# Fitting a minibinder to a reverse transcriptase zinc-binding domain-containing protein

This site poses a problem of mixed chemistry. The target, a reverse transcriptase zinc-binding domain-containing protein from Endopterygota, presents hydrophobic helix faces alongside arginines and loops with exposed backbone. A binder has to cover the greasy surfaces without leaving the polar groups short of partners.

Target sequence: MAKDQGVRLTARAKEVLGRQARQTALQAWQRQLSDPNDTSGRRVAEAIHPCLAKWLDRGWGGVTFRMGQVLTGHGCFGEYLCRIGRELEPRCHHCGADQDTAQHTLEHCPAWADERRVLVQHIGRDLSLPVVMSSITESERSWREFASFCESVLSQKEAAERLREP

Starting 87-residue binder: GNPVEAYIFFLLMVDALKNGDDFFEDIEEWEKWLNDFLFEVDEEDRERLEKLFRKFIKVLEDSDDDDEKIVKAFQEFMQFFLKVFER

The predicted pose of the binder on its target:
Amino acid sequence: MAKDQGVRLTARAKEVLGRQARQTALQAWQRQLSDPNDTSGRRVAEAIHPCLAKWLDRGWGGVTFRMGQVLTGHGCFGEYLCRIGRELEPRCHHCGADQDTAQHTLEHCPAWADERRVLVQHIGRDLSLPVVMSSITESERSWREFASFCESVLSQKEAAERLREP
Amino acid sequence: GNPVEAYIFFLLMVDALKNGDDFFEDIEEWEKWLNDFLFEVDEEDRERLEKLFRKFIKVLEDSDDDDEKIVKAFQEFMQFFLKVFER
């Protein structure tokens, strides 16, 4: 029997996971407010929190691993790879920028201008993460275009990084 | 670790499990991300987290359409994961 690529959960199971996610998010947000000096993860937390209800309650789209990489910066980005010891410098190998962050890749890196142009057509010119999160939680089409951007760009960055590894 | 990053990891995994088509294809990458969190965790907690994650993966692979087992195994893993990074 061929397995489905995704896990098909019943509506009841999805509701249980959603309640747990909502509960956990409220606790985590309270801890973030009580420790104003903790900035790790704040970029994505501050973007997702204003649209958390829409994020949890939408009936379409699922986060892919590549989307997760762009949202969190845990992926094939020079800054991250340098921080974990996989590269010596945080620079972008694709455009030469001094800091290759997830936001650099999403919003600024000229190597991905063609892919970004498609995304801008659906989300608009403002690709700051709060605007992106608002757009993709309100529109299935915007979600799919963002997911496609992340998949295309991050798979290319990962392939290039694997060629650079000894 | 960082409880905000742990919360984000949880939120993204929940969404991927709930709605995603690619979770099985990316399971090795999710495990690599988990291992980044485990670097800072003491050996006892790390061993328990690894056991809970492997249990979740095995239940996910073995449980044809028994999503109650899948959700329970996931909840056991994630509840302990979040607790470890709460401190």
């Amino acid at each position: 029997m061929a397995k489905d690529q995704g896990v098909r959960l019943t509506a009841r199971a999805k509701e249980v996971l959603g309640r747990q996610a909502r509960q956990t998010a409220l606790q985590a947000w309270q801890r973030q407010l009580s420790d104003p000096n903790d900035t790790s993860g704040r970029r994505v937390a501050e973007a997702i929190h204003p649209c958390l209800a829409k994020w949890l309650d939408r009936g379409w789209g699922g986060v892919t691993f590549r989307m997760g990489q762009v949202l969190t910066g845990h992926g094939c980005f020079g800054e991250y790879l340098c921080r974990i010891g996989r590269e010596l410098e945080p620079r972008c190998h694709h455009c030469g920028a001094d800091q290759d962050t997830a936001q650099h890749t999403l919003e600024h890196c000229p190597a991905w201008a063609d892919e970004r142009r498609v995304l801008v057509q659906h989300i608009g010119r403002d690709l700051s993460l709060p605007v992106v999160m608002s757009s993709i939680t309100e529109s299935e089409r915007s979600w799919r275009e963002f997911a496609s951007f992340c998949e295309s760009v991050l798979s290319q960055k990962e392939a290039a990084e694997r060629l650079r590894e000894p | 670790g960082n409880p905000v990053e742990a919360y984000i990891f949880f939120l993204l995994m929940v969404d991927a499990l709930k709605n995603g088509d690619d979770f099985f294809e990316d399971i090795e990458e999710w495990e690599k991300w988990l291992n980044d969190f485990l670097f800072e965790v003491d050996e006892e907690d790390r061993e328990r987290l690894e056991k809970l994650f492997r249990k979740f993966i095995k239940v996910l692979e073995d449980s044809d359409d028994d999503d109650e087992k899948i959700v329970k195994a996931f909840q056991e893993f994630m509840q302990f994961f979040l607790k470890v990074f709460e401190r």

All structures and binding effects here are model predictions, so experiments might tell a different story. Each design is compared with the baseline, the best binder up to that point.

## The first helix and its neighbours

Asp15Val with Phe24Asn is expected to hurt badly. In the baseline, binder Asp15 rests against target Trp55 and Val63, forms a salt bridge with Arg58 and hydrogen-bonds to the Val63 backbone. Valine can make neither polar interaction. Binder Phe24, which touches target Val7, also becomes polar, and the design has no reliable pose to separate the effects.

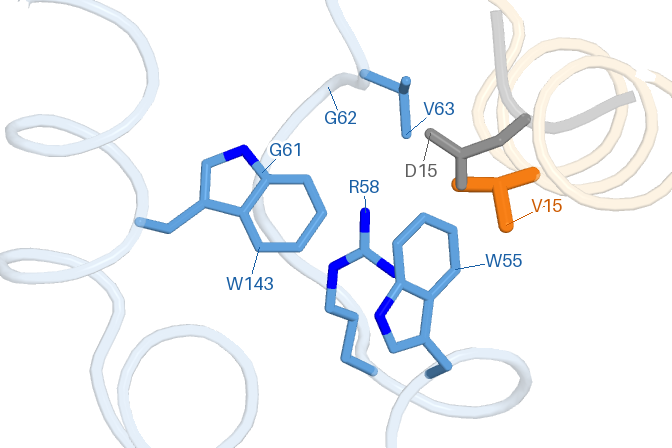
Asp15Val near target Trp55, Arg58 and Val63, with the old side chain gray, the new one orange and target residues blue. The close-ups each come from a single predicted structure, whose polar contacts are dashed; only those that persist from model to model count as bonds in the text.

Asp26Leu, Trp33Phe, Asp64Phe and Gln79Val together are predicted to be very damaging. Binder Asp26 and Trp33 originally lie against target Phe65, with Trp33 also reaching Thr72; the other two positions contribute little contact. A smaller ring might cover that patch less well, but no dependable complex emerges to check.

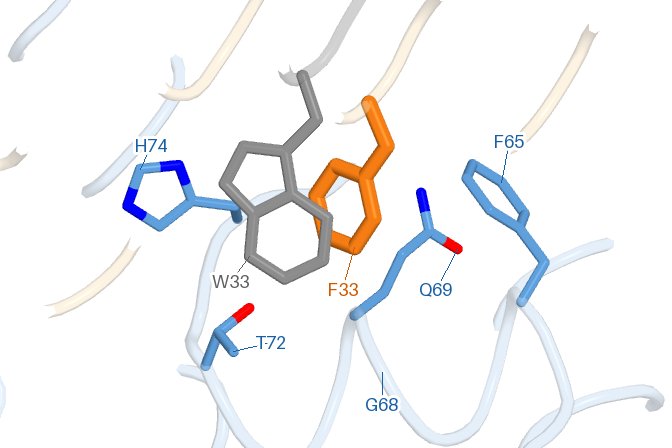
Trp33Phe beside target Phe65 and Thr72.

Leu11Phe is predicted to be harmless, with no clear gain. The binder's leucine contacts target Ile48, Leu52 and Trp55. Phenylalanine keeps these and reaches Ala21, Thr24 and Ala25, so the pocket appears to have room without rewarding the extra bulk. Leucine stays.

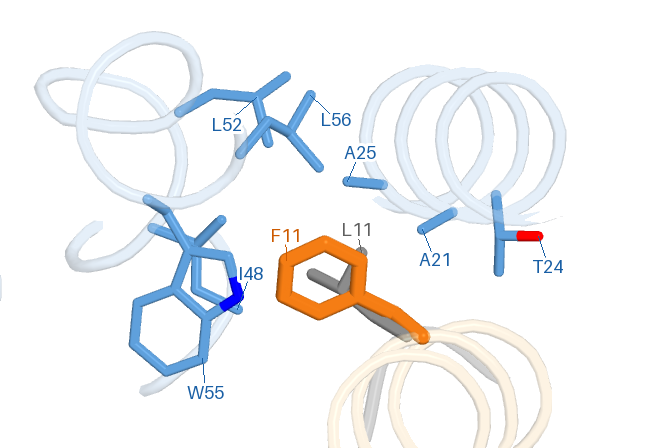
Leu11Phe among target Ala21, Ile48, Leu52 and Trp55.

With Val4Leu, Leu11Tyr, Asn19Arg and Glu61Gln, predicted affinity falls sharply. Binder Leu4 and Tyr11 both extend to target Trp29, and Tyr11 hydrogen-bonds to Trp55, while Gln61 stays out of contact. Binder Arg19 gains backbone hydrogen bonds but sits near target Arg58. Charge repulsion or the cost of burying a hydroxyl could outweigh the added contacts.

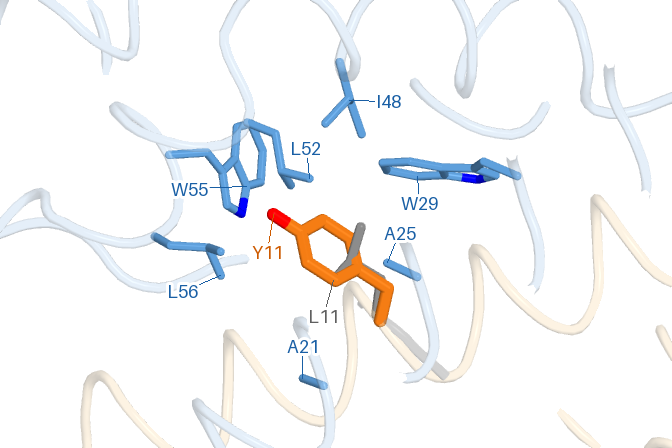
Leu11Tyr among target Trp29, Ile48, Leu52 and Trp55.

Ala16Gly, Asp22His, Glu29Met and Glu61Lys are expected to hurt. Binder Met29 keeps the contact with target Phe65 and removes a negative charge near Glu158, Lys61 pairs with target Asp4, and His22 makes no lasting contact. These changes do not explain the loss, though Gly16 may destabilize the binder's first helix.

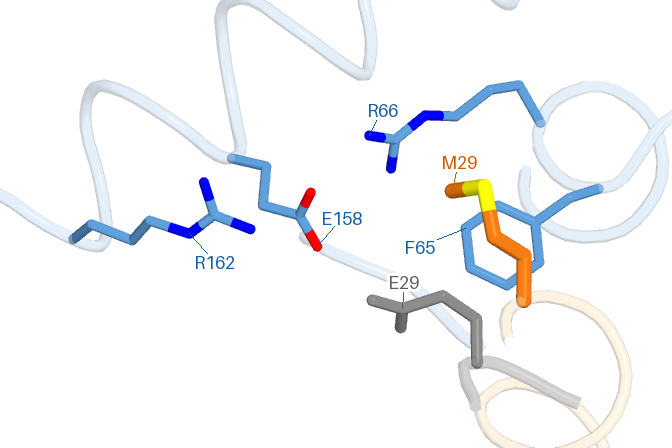
Glu29Met near target Phe65 and Glu158.

## Around the target's Arg58 loop and N-terminal helix

Combining Asp15Leu with Asp67Gly is predicted to be severely harmful, and the binder finds no convincing placement. Leucine cannot pair with target Arg58, while glycine removes the binder side chain that hydrogen-bonds to target Thr10. Either loss could matter.

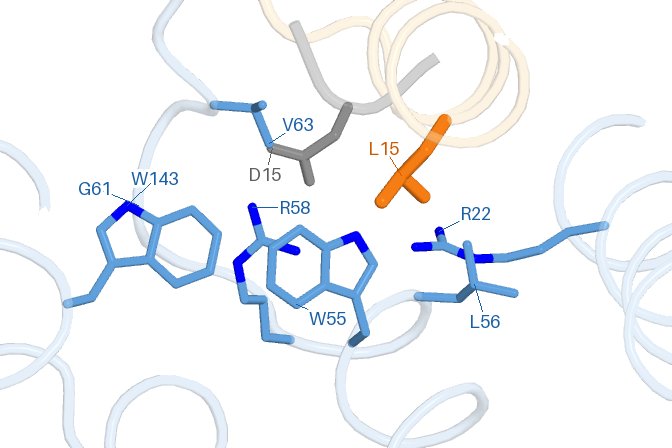
Asp15Leu facing target Trp55, Arg58 and Val63.

Phe23Tyr is predicted to be tolerated, leaving the design about level with the baseline. Neither ring holds a steady contact with the target, so the hydroxyl presumably has little to offer, despite some shifting contacts elsewhere. The mutation is not kept.

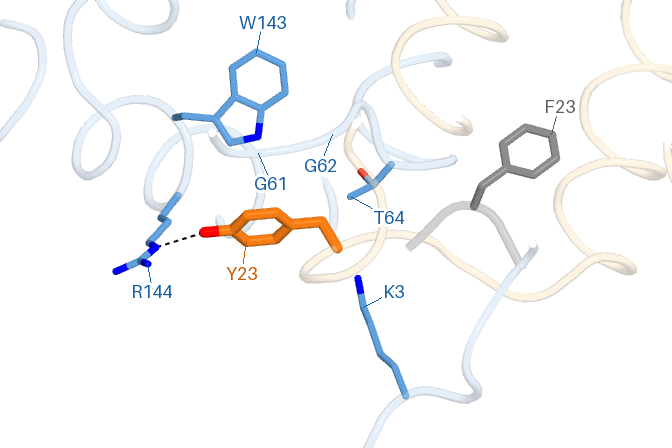
Phe23Tyr with target Gly62, Thr64 and Trp143, the old binder laid onto the new pose.

Predicted affinity falls with Asp15Glu and Glu86Asp. Both binder positions keep their salt bridges, to target Arg58 and Arg31 respectively. However, Glu15 loses the hydrogen bond to the target's Val63 backbone, suggesting that aspartate's shorter reach suits this spot.

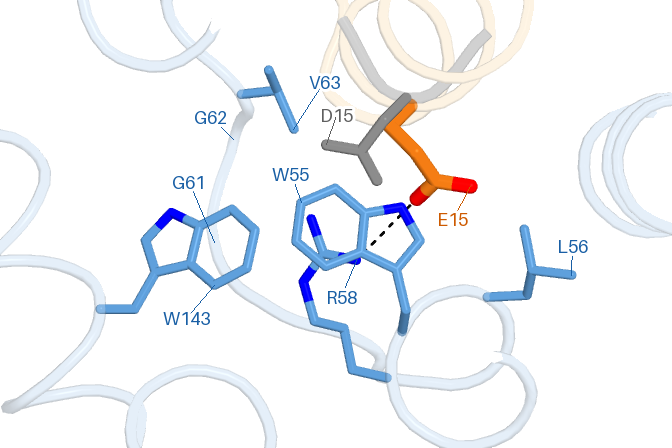
Asp15Glu beside target Arg58 and Val63.

The set Asn2Tyr, Leu12Ile, Leu17Trp and Lys18Asp is expected to hurt greatly. It disturbs binder Asn2's hydrogen bond to target Ser40, Leu12's fit against target Trp55 and Val63, and the meeting of the two chains' Leu17 residues. It also reverses the charge of binder Lys18, which bonds to the target's Leu56 backbone. The resulting pose is too uncertain to assign blame.

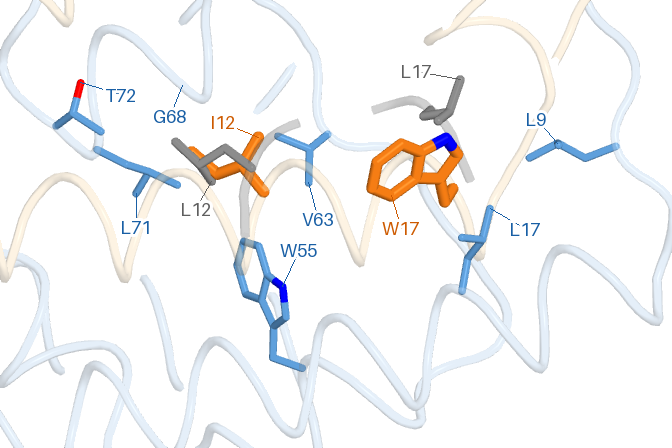
Leu12Ile and Leu17Trp with target Leu17, Trp55 and Val63.

Phe10Leu, Glu29Ala, Ile70Glu and Val71Thr are likewise predicted to be highly damaging, with no trustworthy pose. The mutations shrink binder side chains lying against target Gln20, Ala21, Thr24 and Phe65, and put polar groups near target Val7 and Leu17. Weaker hydrophobic packing is a plausible cause.

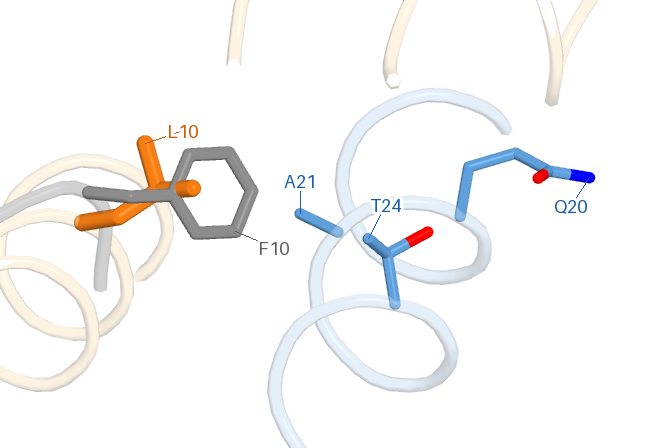
Phe10Leu against target Gln20, Ala21 and Thr24.

For Asp15Gln with Glu86Asp, predicted affinity drops steeply and no well-defined complex forms. This design differs from the earlier Glu15 design only in having an amide in place of that carboxylate. Its poorer result suggests that the negative charge facing target Arg58 matters in itself.

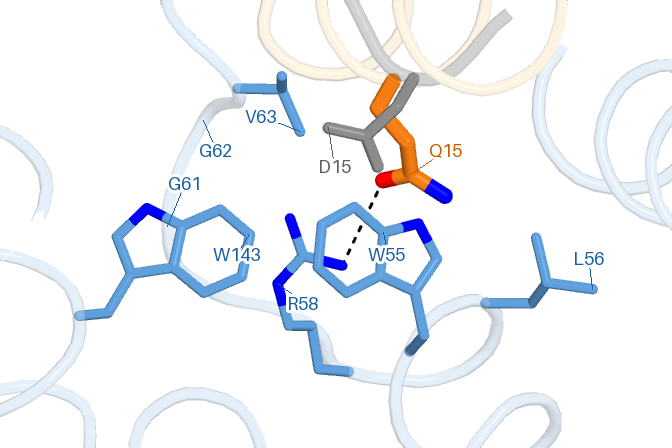
Asp15Gln near target Trp55, Arg58 and Val63.

Gly20Asn is expected to help. The binder's loop glycine only grazes target Val7 and Gly62, whereas asparagine settles against Gly62 and hydrogen-bonds to the Val63 backbone. Elsewhere, binder Asp21 pairs with target Arg8 and binder Trp30 meets target Val63. This lone mutation earns the credit, probably by giving exposed backbone a partner, and the design becomes the baseline.

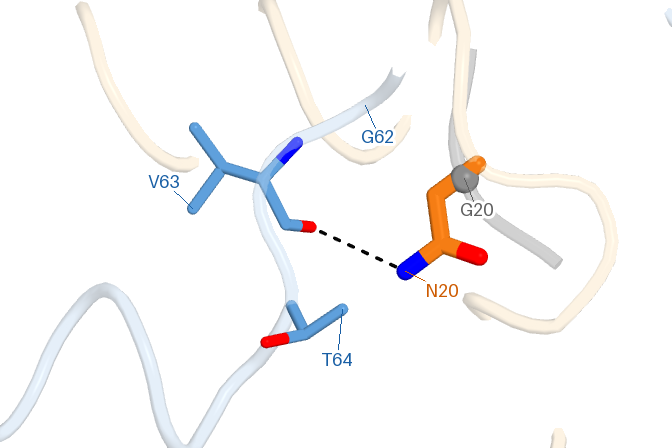
Gly20Asn beside target Gly62, Val63 and Thr64.

## The flanks of the interface

Lys18Met, Trp33Tyr, Val71Leu and Glu86Lys are predicted to be strongly harmful. Binder Tyr33 trades tryptophan's hydrogen bond with target His74 for bonds to Gly68, Gln69 and Thr72. Binder Met18 gives up its charge, Leu71 shifts from target Ala13 and Leu17 to Val16, and Lys86 brings positive charge near target Arg31. That repulsion may contribute, but no mutation is isolated.

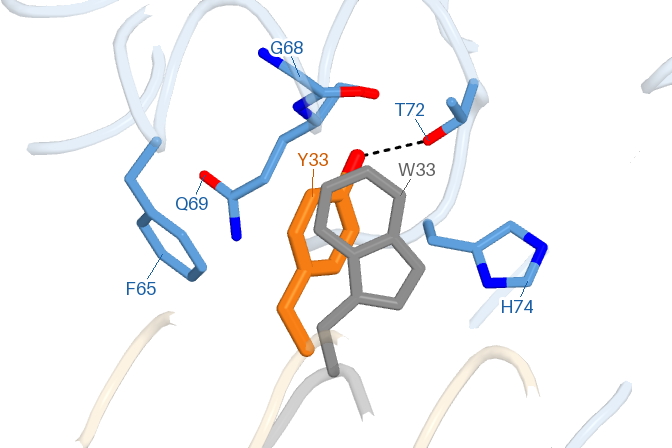
Trp33Tyr among target Phe65, Gly68, Gln69, Thr72 and His74.

Predicted affinity rises with Val14Leu, Glu29Asp, Asp64Pro and Asp67Glu. Binder Glu67 leaves target Thr10 to form salt bridges with Arg12 and Arg19, while binder Pro64, at a previously unengaged position, takes up contact with Thr10. Binder Leu14 moves from target Leu17 toward Gln20, and the shorter Asp29 stays on target Phe65 without crowding Glu158. Better charge matching may be responsible, though the credit is shared, and all four mutations enter the baseline.

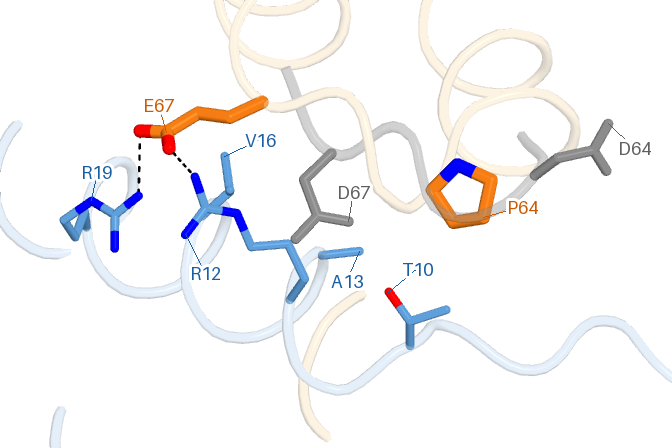
Asp67Glu and Asp64Pro with target Thr10, Arg12, Val16 and Arg19, the old binder laid onto the new pose.

Pro3Leu with Asp36Ser is predicted to be advantageous. Binder Leu3 remains against target Arg31 and adds a backbone hydrogen bond to Asp38, plausibly because leucine has the backbone NH that proline lacks. Binder Ser36 keeps a backbone bond to target Tyr80 and adds one to His74, as binder Trp33 lets go of that histidine. Either mutation could drive the gain, and both carry forward.

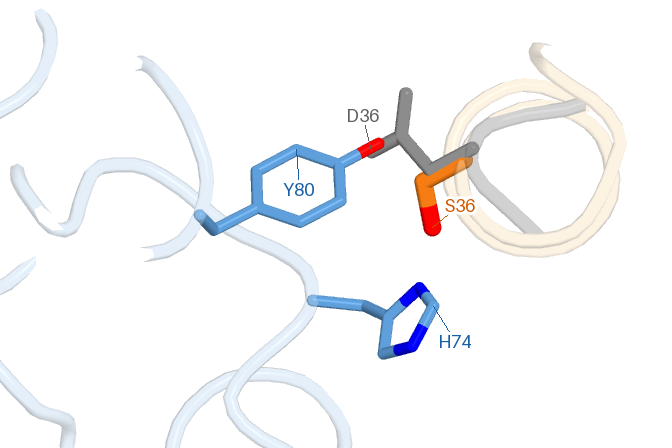
Asp36Ser beside target His74 and Tyr80.

Ile8Glu, Phe37Arg, Leu60His and Phe74Tyr are expected to hurt considerably. Binder Glu8 places a charge against target Val44, where isoleucine offered a hydrophobic match. Binder Arg37 loses most of phenylalanine's contact with target Thr72 and His74, and His60 leaves target Leu17, which binder Tyr74 now touches. The binder's backbone bonds to target Asp38 also disappear. Polar groups at greasy contacts are a likely cause, and the baseline stands.

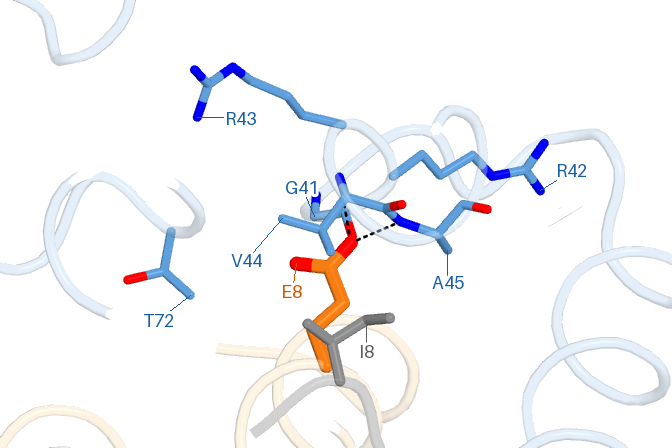
Ile8Glu near target Gly41, Val44 and Ala45.

## What this target wants from a binder

The best design carries Pro3Leu, Val14Leu, Gly20Asn, Glu29Asp, Asp36Ser, Asp64Pro and Asp67Glu. Its interface is modelled with confidence, and its predicted binding is far better than that of the start.

Final sequence: GNLVEAYIFFLLMLDALKNNDDFFEDIEDWEKWLNSFLFEVDEEDRERLEKLFRKFIKVLEDSPDDEEKIVKAFQEFMQFFLKVFER

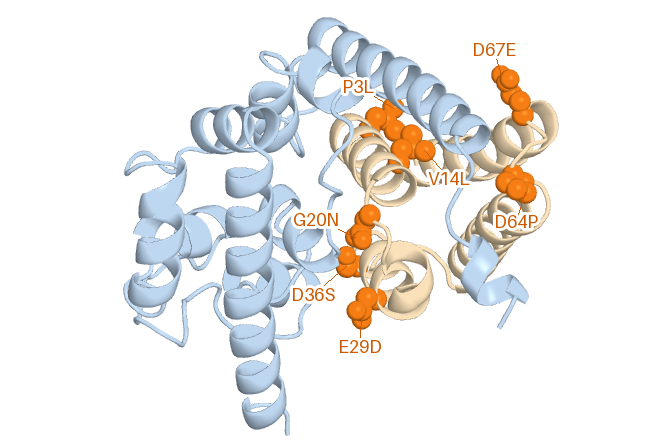
The whole final complex, with the target pale blue, the binder pale orange and side chains that differ from the start as orange spheres.

The predictions favor a hydrophobic first helix, with binder Ile8, Leu11 and Leu12 covering target Val44, Ile48 and Trp55; phenylalanine also fits at position 11. The best-supported polar choices are binder Asp15, pairing with target Arg58, and Asn20, which joins it in bonding to the target's Val63 backbone.

On the flanks, where the evidence comes from combined mutations, the predictions favor aromatic binder Trp33 and Phe37 over the target's Phe65, Thr72 and His74 patch, and a long acidic side chain at binder position 67 toward target Arg19. Binder Leu3, Ser36 and Pro64 supply backbone hydrogen bonds at the edges.

They disfavor neutralizing or lengthening binder Asp15 and, more tentatively, placing positive charge beside target Arg31 or Arg58, or polar side chains on the hydrophobic contacts. Extra contacts alone do not guarantee higher predicted affinity.